# A minibinder on the C-terminal helix of an ACT domain protein

The binder covers one face of a helix near the C-terminus of an ACT domain-containing protein from Cryobacterium arcticum. Alanines and a leucine give this surface a low, nonpolar profile, interrupted by acidic side chains and an arginine. All structures and outcomes here come from computational prediction rather than measurement, and real binding may differ.

Target sequence: MSGAFRDLSVLLADRPGSLAEFGRILGGAGVSLEGGGVFTHEGVAIAHFLVDHAERGRAALEAHGIGPVTISDVVTLRLDQDLPGQLGAFSQTVADAGISIRVQYSDHDHRLVLVVDPDRQAECLRIAAEWDAAREARHA

Starting binder, 92 residues: GSVNLFNSPDSIEFREKRLNQFLAEPGENPSSEEDFEIFDEIAEAFMESIKKGNSDPVYEQLEKLFDEGKISAEFYVYLVKIFSRFFRLVNQ

Here is the predicted structure of the unmutated complex.
Amino acid sequence: MSGAFRDLSVLLADRPGSLAEFGRILGGAGVSLEGGGVFTHEGVAIAHFLVDHAERGRAALEAHGIGPVTISDVVTLRLDQDLPGQLGAFSQTVADAGISIRVQYSDHDHRLVLVVDPDRQAECLRIAAEWDAAREARHA
Amino acid sequence: GSVNLFNSPDSIEFREKRLNQFLAEPGENPSSEEDFEIFDEIAEAFMESIKKGNSDPVYEQLEKLFDEGKISAEFYVYLVKIFSRFFRLVNQ
Repeated sequence: MSGAFRDLSVLLADRPGSLAEFGRILGGAGVSLEGGGVFTHEGVAIAHFLVDHAERGRAALEAHGIGPVTISDVVTLRLDQDLPGQLGAFSQTVADAGISIRVQYSDHDHRLVLVVDPDRQAECLRIAAEWDAAREARHA
Repeated sequence: GSVNLFNSPDSIEFREKRLNQFLAEPGENPSSEEDFEIFDEIAEAFMESIKKGNSDPVYEQLEKLFDEGKISAEFYVYLVKIFSRFFRLVNQ
């Protein structure tokens, strides 16, 4: 169930209306956006969004000439909102394992969303799972 | 279950359900040799980690199964959480 959400990314034209068109195409295809954003640097706008039907979204965007679209698996976890420095502490654990975080944002359910290199996915999932288990034990 | 889950379009997901049921209700035979092998590998790694007092055996085996596509990310995370909680308790 939770593995159905993935990161969908694509370059958008850096001009008025580009995000509106992106959203309209995905909405017309019945694809929900559950987090992410668009970031512009030096005239290039890149969109990253957590979506529930990534392949359908890719097909719809590419049919409208927007692409190529990349779909990535994600790692999600919750941080302890009552403790300061949690993002830094978690990110340091990931860094200590030698894993680069390529993309990071939050979803609409208060979880961190990460994209890492595919060959580091299993290890990052384990680190996040151990973090979640420790957090859950503190609140039991 | 009397339903033949191995003809399902998403056989990985159905394999996980069978393994989870087997771990929860021992004594039922898995319906395929592959499911037996996966269960045995997980159980063996679990026991080795407990005997050695470290998580390396179980994490290495779970990661291998995940990388080989034999278990889903969701099931992998589930098993890591179960073992992590159990391992913490026995090492207090």

Below, residues numbered above 120 belong to the target and all others to the binder. Binder helix 3 sets Phe66 against Gln121, Ala122 and Leu125, and Tyr59 against Arg126 and Glu130. Helix 4 follows the target helix, from Tyr76 at Ala122, through Val77 and Val80 at Ala129, to Lys81 and Arg85 at Glu136. Each round modifies the working design, the best sequence up to that point.

## Helix 4 and the surface around Glu136

In round 1, Glu74→Gln/Val77→Lys/Arg85→Gln presumably makes the binder inferior to the working design, and no reliable complex emerges. Glu74 has no steady contact, but Val77 rests on the target's Leu125 and Ala129, a nonpolar spot ill suited to lysine. Neutral glutamine also cannot reproduce the salt bridge from Arg85 to Glu136.

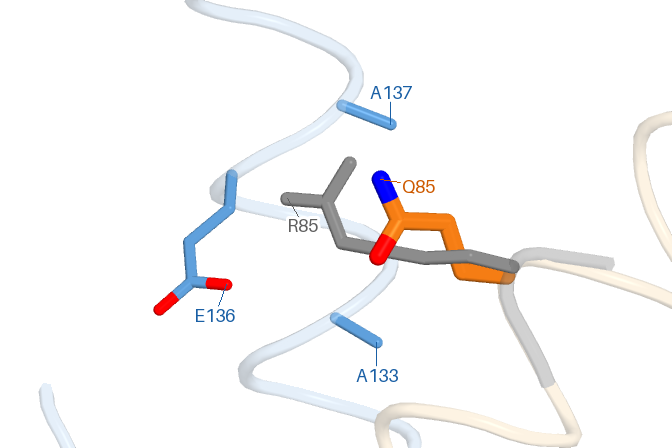
Arg85→Gln, laid onto the earlier pose, near target Ala133, Glu136 and Ala137, with the old side chain gray, the new one orange and target residues blue. Only one of the repeated predictions is pictured each time, with dashes for its possible hydrogen bonds; the description keeps to bonds found in a majority of the models.

The Lys81→Glu/Arg88→Lys variant of round 2 is predicted to engage the target less strongly, again without a dependable pose. Lys81 pairs with the target's Asp132 and Glu136, so reversing its charge plausibly turns attraction into repulsion. Arg88 only grazes the target and seems to have less to lose.

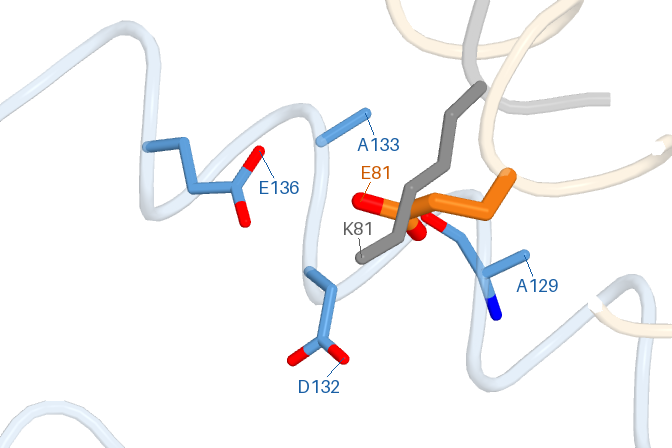
Lys81→Glu, laid onto the earlier pose, with target Ala129, Asp132, Ala133 and Glu136.

Round 3 brings Tyr59→Trp/Tyr76→Glu/Arg85→Met/Arg88→Leu, probably a looser binder, and its placement is uncertain. The set removes the side chain hydrogen-bonded to Glu130, the ring lying on Ala122 and Leu125, and a salt bridge to Glu136. These losses could mask any benefit from a nonpolar residue at 88.

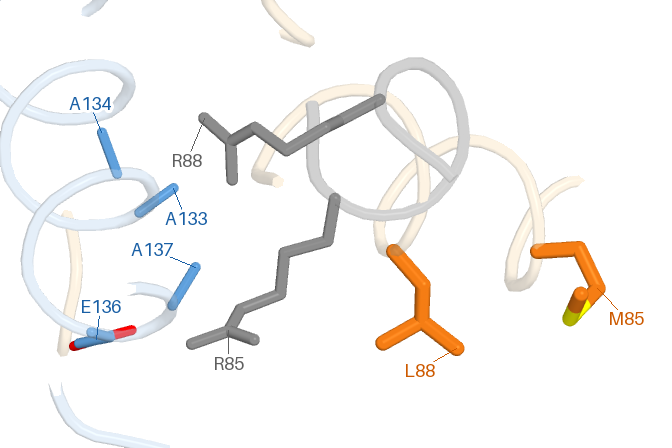
Arg85→Met/Arg88→Leu, laid onto the earlier pose, with target Ala133, Ala134, Glu136 and Ala137.

In round 4, Phe66→Met/Val77→Gly/Arg88→His is computed to be weaker than the working design and yields no trustworthy complex. Phe66 and Val77 both cover the target's Leu125. Exchanging one for a flexible chain and the other for glycine likely erodes that packing, and glycine may also destabilize helix 4. The starting sequence still stands.

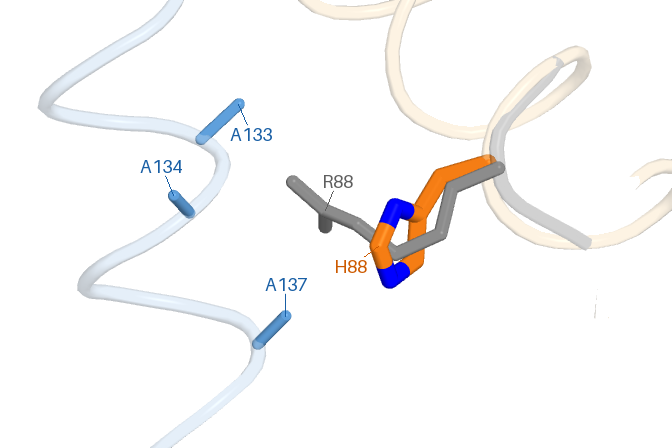
Arg88→His, laid onto the earlier pose, with target Ala133, Ala134 and Ala137.

In round 5, Arg85→Lys/Arg88→Ile is predicted to be strongly favorable for binding. Lys85 keeps the salt bridge to Glu136 and now packs against that residue and Ala133. Ile88 settles onto Ala134 and Ala137, which arginine merely brushed, and a compact hydrocarbon is a natural partner for their methyl groups. The pair succeeds even though Lys81 loses its bridge to Asp132, and both substitutions enter the working design.

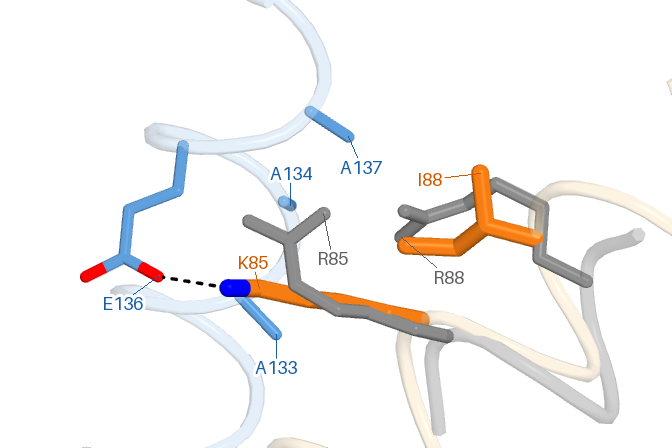
Arg88→Ile/Arg85→Lys with target Ala133, Ala134, Glu136 and Ala137.

## Position 76 and the middle of the target helix

With Tyr59→Arg/Asp67→Leu/Tyr76→Phe in round 6, the binder's hold is expected to loosen. Arg59 forms a salt bridge with Glu130 but lies close to the like-charged Arg126. Leu67 packs on Ala122, while Phe76 gives up tyrosine's hydrogen bond to the Ala122 backbone and lies on Leu125 and Arg126. Helix 4 gains contacts toward Ala137, but Glu63, Val80 and Lys81 lose packing elsewhere. Repulsion at 59 is one possible cause.

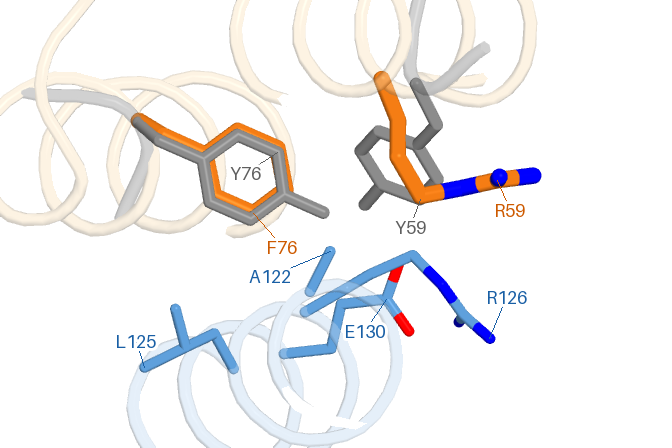
Tyr76→Phe/Tyr59→Arg with target Ala122, Leu125, Arg126 and Glu130.

Round 7, Tyr76→Thr/Lys85→Arg, presumably leaves the binder far inferior, with no credible pose. Threonine is probably too short to cover Ala122 and Leu125 as the ring does. Arginine at 85 is compatible with the starting complex, which casts more suspicion on position 76, although reversing part of round 5 may also be costly.

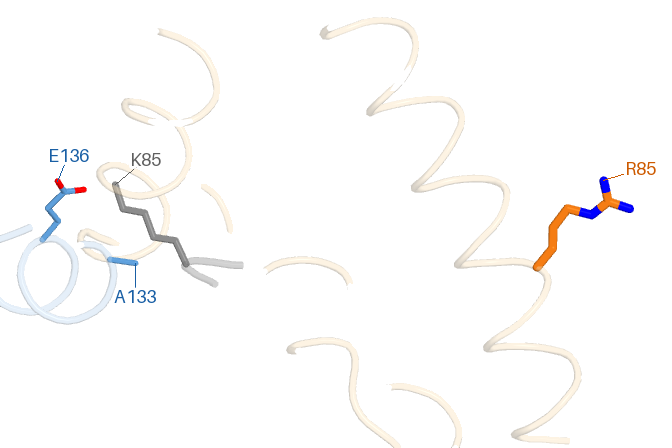
Lys85→Arg, laid onto the earlier pose, with target Ala133 and Glu136.

The Phe36→Lys/Tyr59→Ser/Tyr76→Phe/Ser84→Thr variant of round 8 is predicted to engage the target more strongly. Phe76 spans Ala122, Leu125 and Arg126, and Thr84 adds Ala133 to the Glu130 contact made by serine. Ser59 touches Arg126 without tyrosine's hydrogen bond to Glu130, and position 36 stays off the interface. Val77 leaves Leu125, while Glu63 gains packing on Glu123 and a salt bridge to Arg126, perhaps because the smaller residue at 59 makes room. Phe76 also appears in round 6, so its context evidently matters. All four substitutions are carried forward.

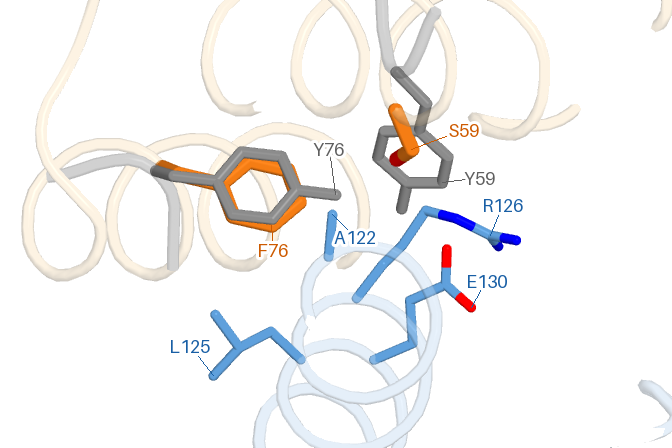
Tyr76→Phe/Tyr59→Ser with target Ala122, Leu125, Arg126 and Glu130.

Round 9 introduces Asp56→Lys/Ser59→Lys/Glu63→Phe/Lys85→Tyr, probably much looser than the working design and not reliably docked. Glu63 and Lys85 each supply a salt bridge, to Arg126 and Glu136 respectively, that an aromatic ring cannot make. Lys56 might relieve the repulsion between Asp56 and Glu130, but Lys59 would put positive charge beside Arg126.

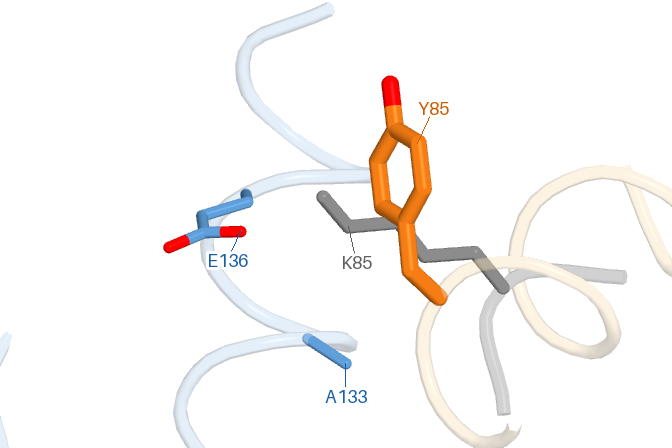
Lys85→Tyr, laid onto the earlier pose, with target Ala133 and Glu136.

In round 10, Phe76→Leu/Thr84→Ile/Lys85→Arg is computed to be much weaker, and the complex is poorly defined. Leucine lacks the broad face that Phe76 presents to the target, and isoleucine may crowd the site at Glu130 and Ala133. As in round 7, the ring is lost just as Arg85 returns, so their effects cannot be separated.

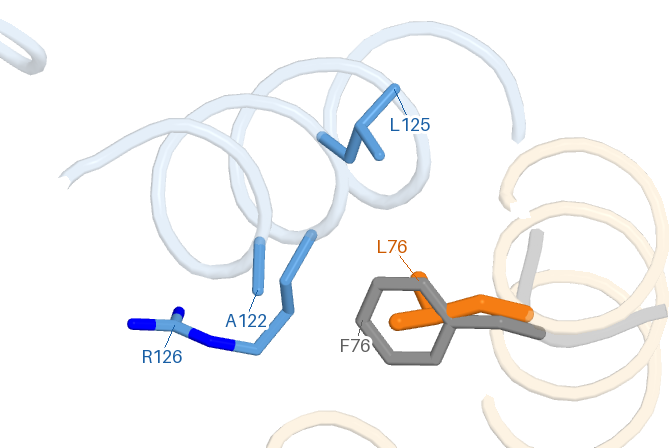
Phe76→Leu with target Ala122, Leu125 and Arg126.

## Helix 3 and the rim of the interface

In round 11, Met47→Ala/Ser55→Lys has an unfavorable predicted effect on binding. Neither position contacts the target steadily before or after, and Val77 even regains Leu125. The contacts do not account for this result.

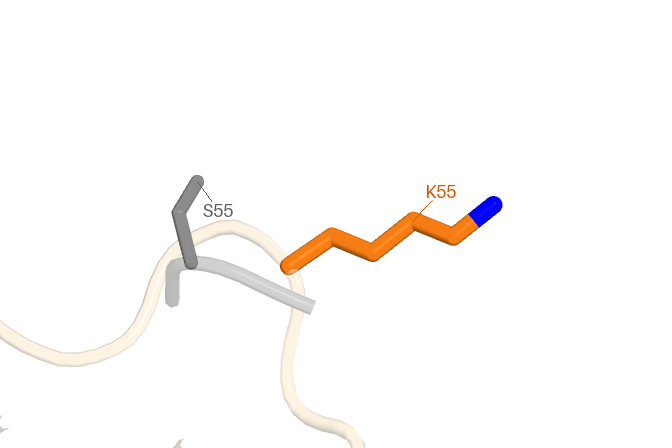
Ser55→Lys, with the old binder laid onto the new pose and no target residue near enough to draw.

Given Asp56→Ala/Ser59→Asp/Asp67→Arg/Ala73→Gly in round 12, the binder's grip is expected to slacken. Ala56 removes a negative charge near the target's Glu130, but Asp59 introduces another, touching Arg126 without forming a salt bridge. Arg67 packs on Ala122 and Val77 regains Leu125, while Gly73 loses a faint contact with that leucine. Together with round 6, this suggests that either charge at 59 meets a like-charged neighbor on the target.

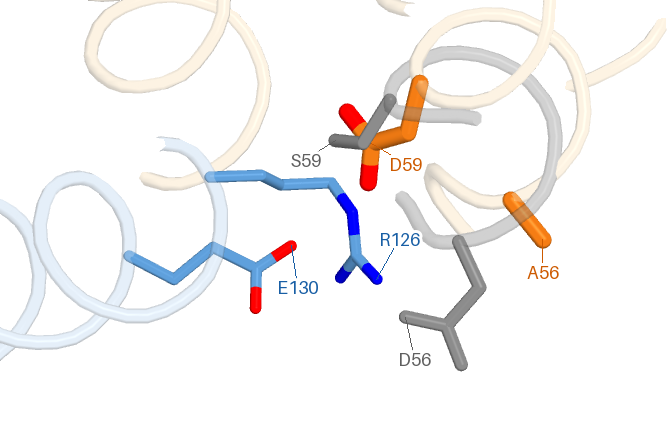
Ser59→Asp/Asp56→Ala with target Arg126 and Glu130.

In round 13, Gln21→Met/Asp40→Glu/Asp67→Glu presumably makes the binder superior to the working design. The longer Glu67 packs on Ala122, which aspartate scarcely reaches, and Val77 returns to Leu125. Positions 21 and 40 lie away from the target, though they could influence the fold. Similar contact gains occur in the weaker round 12 variant, so they are at best a partial explanation. All three substitutions are kept.

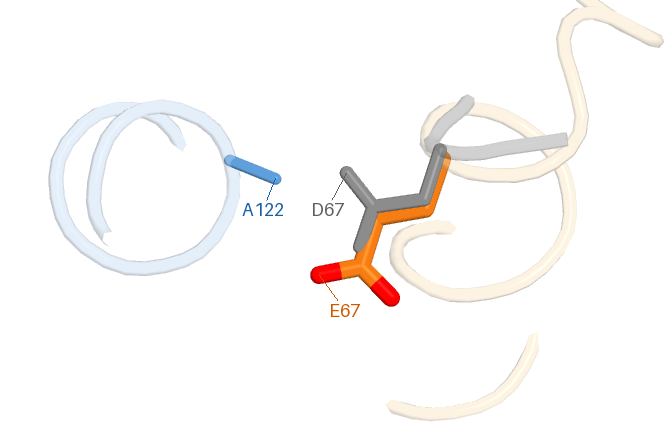
Asp67→Glu with target Ala122.

The Phe66→Met/Val80→Arg/Thr84→Asn variant of round 14 is predicted to engage the target far less strongly and has no convincing pose. Val80 sits closely against Arg126 and Ala129, where arginine would add both bulk and like charge. Met66 removes a ring from Ala122 and Leu125, and Asn84 offers Ala133 a more polar partner than threonine.

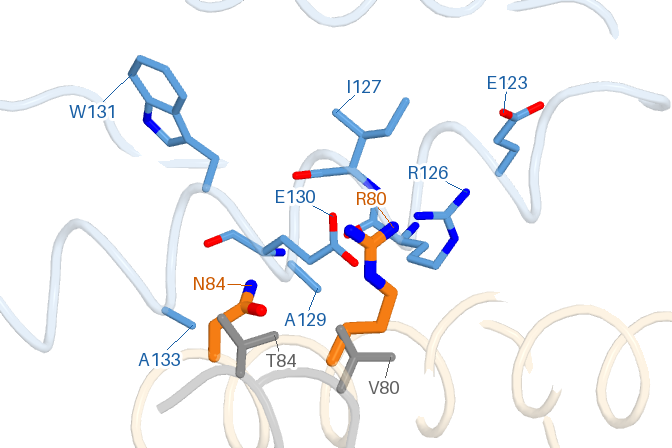
Val80→Arg/Thr84→Asn, laid onto the earlier pose, with target residues including Arg126, Ala129, Glu130 and Ala133.

Round 15 tests Arg15→Lys/Ser55→Lys/Val58→Phe, probably looser than the working design. Positions 15 and 58 make no steady contact. This time Lys55 reaches Glu130 for a salt bridge, but it also approaches Arg126. Phe76 loses Ala122, and new packing of Val80 on Glu130 and the relief of acidic repulsions at Asp56 and Glu63 apparently do not compensate.

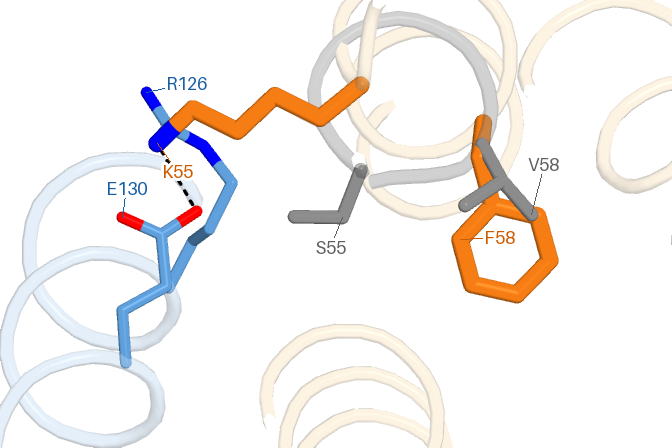
Ser55→Lys/Val58→Phe with target Arg126 and Glu130.

## The patch around Ala122 and Leu125

In round 16, Asn4→Glu/Ala45→Ser/Gly53→Leu/Val77→Ile is computed to be much weaker. Only position 77 meets the target, and isoleucine just skims Leu125 and Ala129, whereas valine packs on Leu125. Elsewhere, Glu63 and Val80 gain packing and acidic repulsions ease, so the contacts explain little of so large a drop. Replacing the loop glycine may strain the binder's fold.

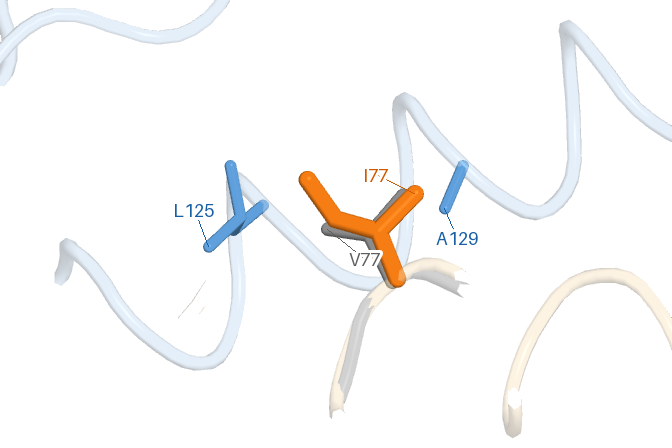
Val77→Ile with target Leu125 and Ala129.

In round 17, Glu63→Gln/Phe66→Leu/Phe75→Tyr/Val77→Ala is predicted to be strongly unfavorable for binding. Gln63 keeps Ala122 but loses Glu123 and the bridge to Arg126. Leu66 and Ala77 both fall short of Leu125, and position 75 makes no contact. Phe76, Val80 and Lys81 also shed packing. A new bridge from Asp56 to Arg126, and Lys81 contacts with Asp132 and Glu136, seem poor substitutes for that nonpolar coverage.

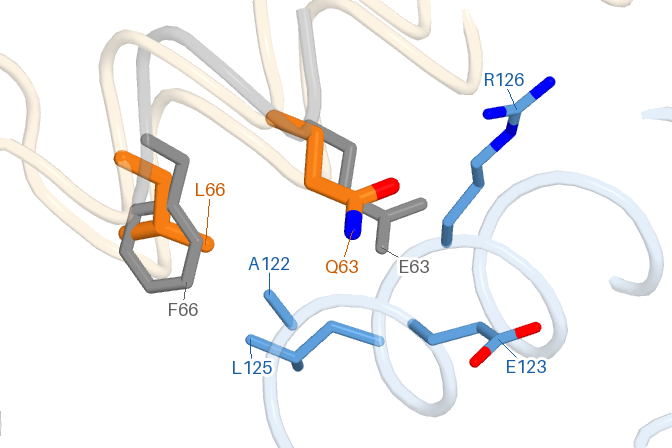
Glu63→Gln/Phe66→Leu with target Ala122, Glu123, Leu125 and Arg126.

With Glu63→Lys/Phe76→Ala/Ile88→Val in round 18, the hold on the target is expected to loosen sharply, and no reliable pose is found. Lys63 reverses the charge that pairs with Arg126, Ala76 removes the ring beside it, and Val88 has less reach toward Ala134 and Ala137. Any of these could contribute.

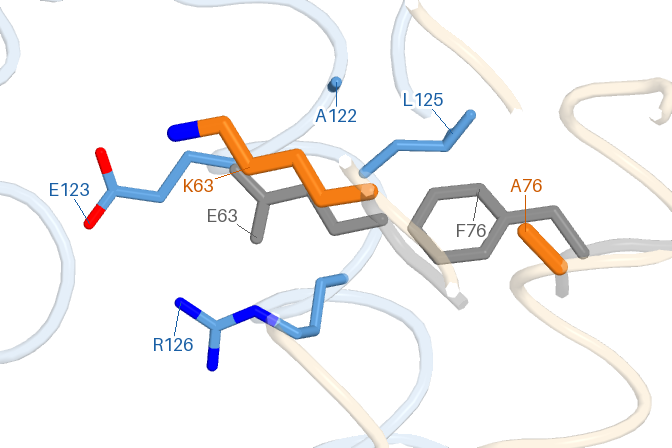
Glu63→Lys/Phe76→Ala, laid onto the earlier pose, with target Ala122, Glu123, Leu125 and Arg126.

## What the target asks of a binder

The best design is that of round 13, which includes the substitutions of rounds 5 and 8. Its interface is modelled with confidence, and it is predicted to bind far better than the starting sequence.

Final binder: GSVNLFNSPDSIEFREKRLNMFLAEPGENPSSEEDKEIFEEIAEAFMESIKKGNSDPVSEQLEKLFEEGKISAEFFVYLVKIFTKFFILVNQ

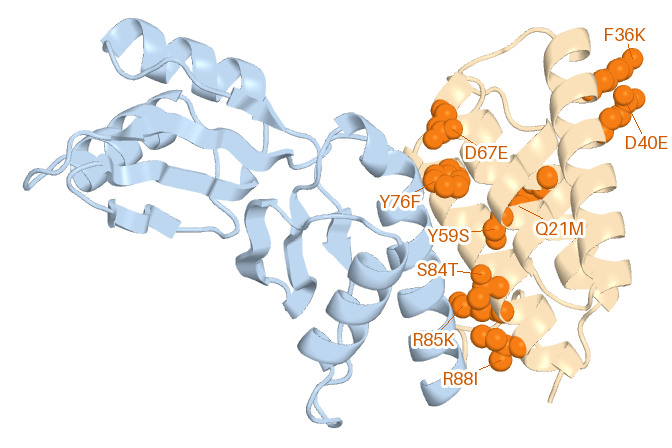
The final complex, with the target pale blue, the binder pale orange and side chains that differ from the start as orange spheres.

The predictions favor nonpolar coverage along the target helix, although substitutions always come in groups and individual preferences remain inferences. Aromatic rings at binder positions 66 and 76 cover Ala122 and Leu125, supported by Val77 and Glu67. Compact side chains suit the alanines beyond: Val80 on Ala129, Thr84 on Ala133, and Ile88 on Ala134 and Ala137.

Charge is favored where it has a clear partner, with Lys81 and Lys85 at the target's Glu136 and Glu63 at Arg126. Position 59 faces both Arg126 and Glu130, and the best design has a small, neutral serine there.

The predictions argue against removing either ring, putting charge or glycine into the valine contacts, or stripping the charges at 63, 81 and 85. They also discourage adding charge at 55 or 59, where a salt bridge to Glu130 comes with repulsion from Arg126.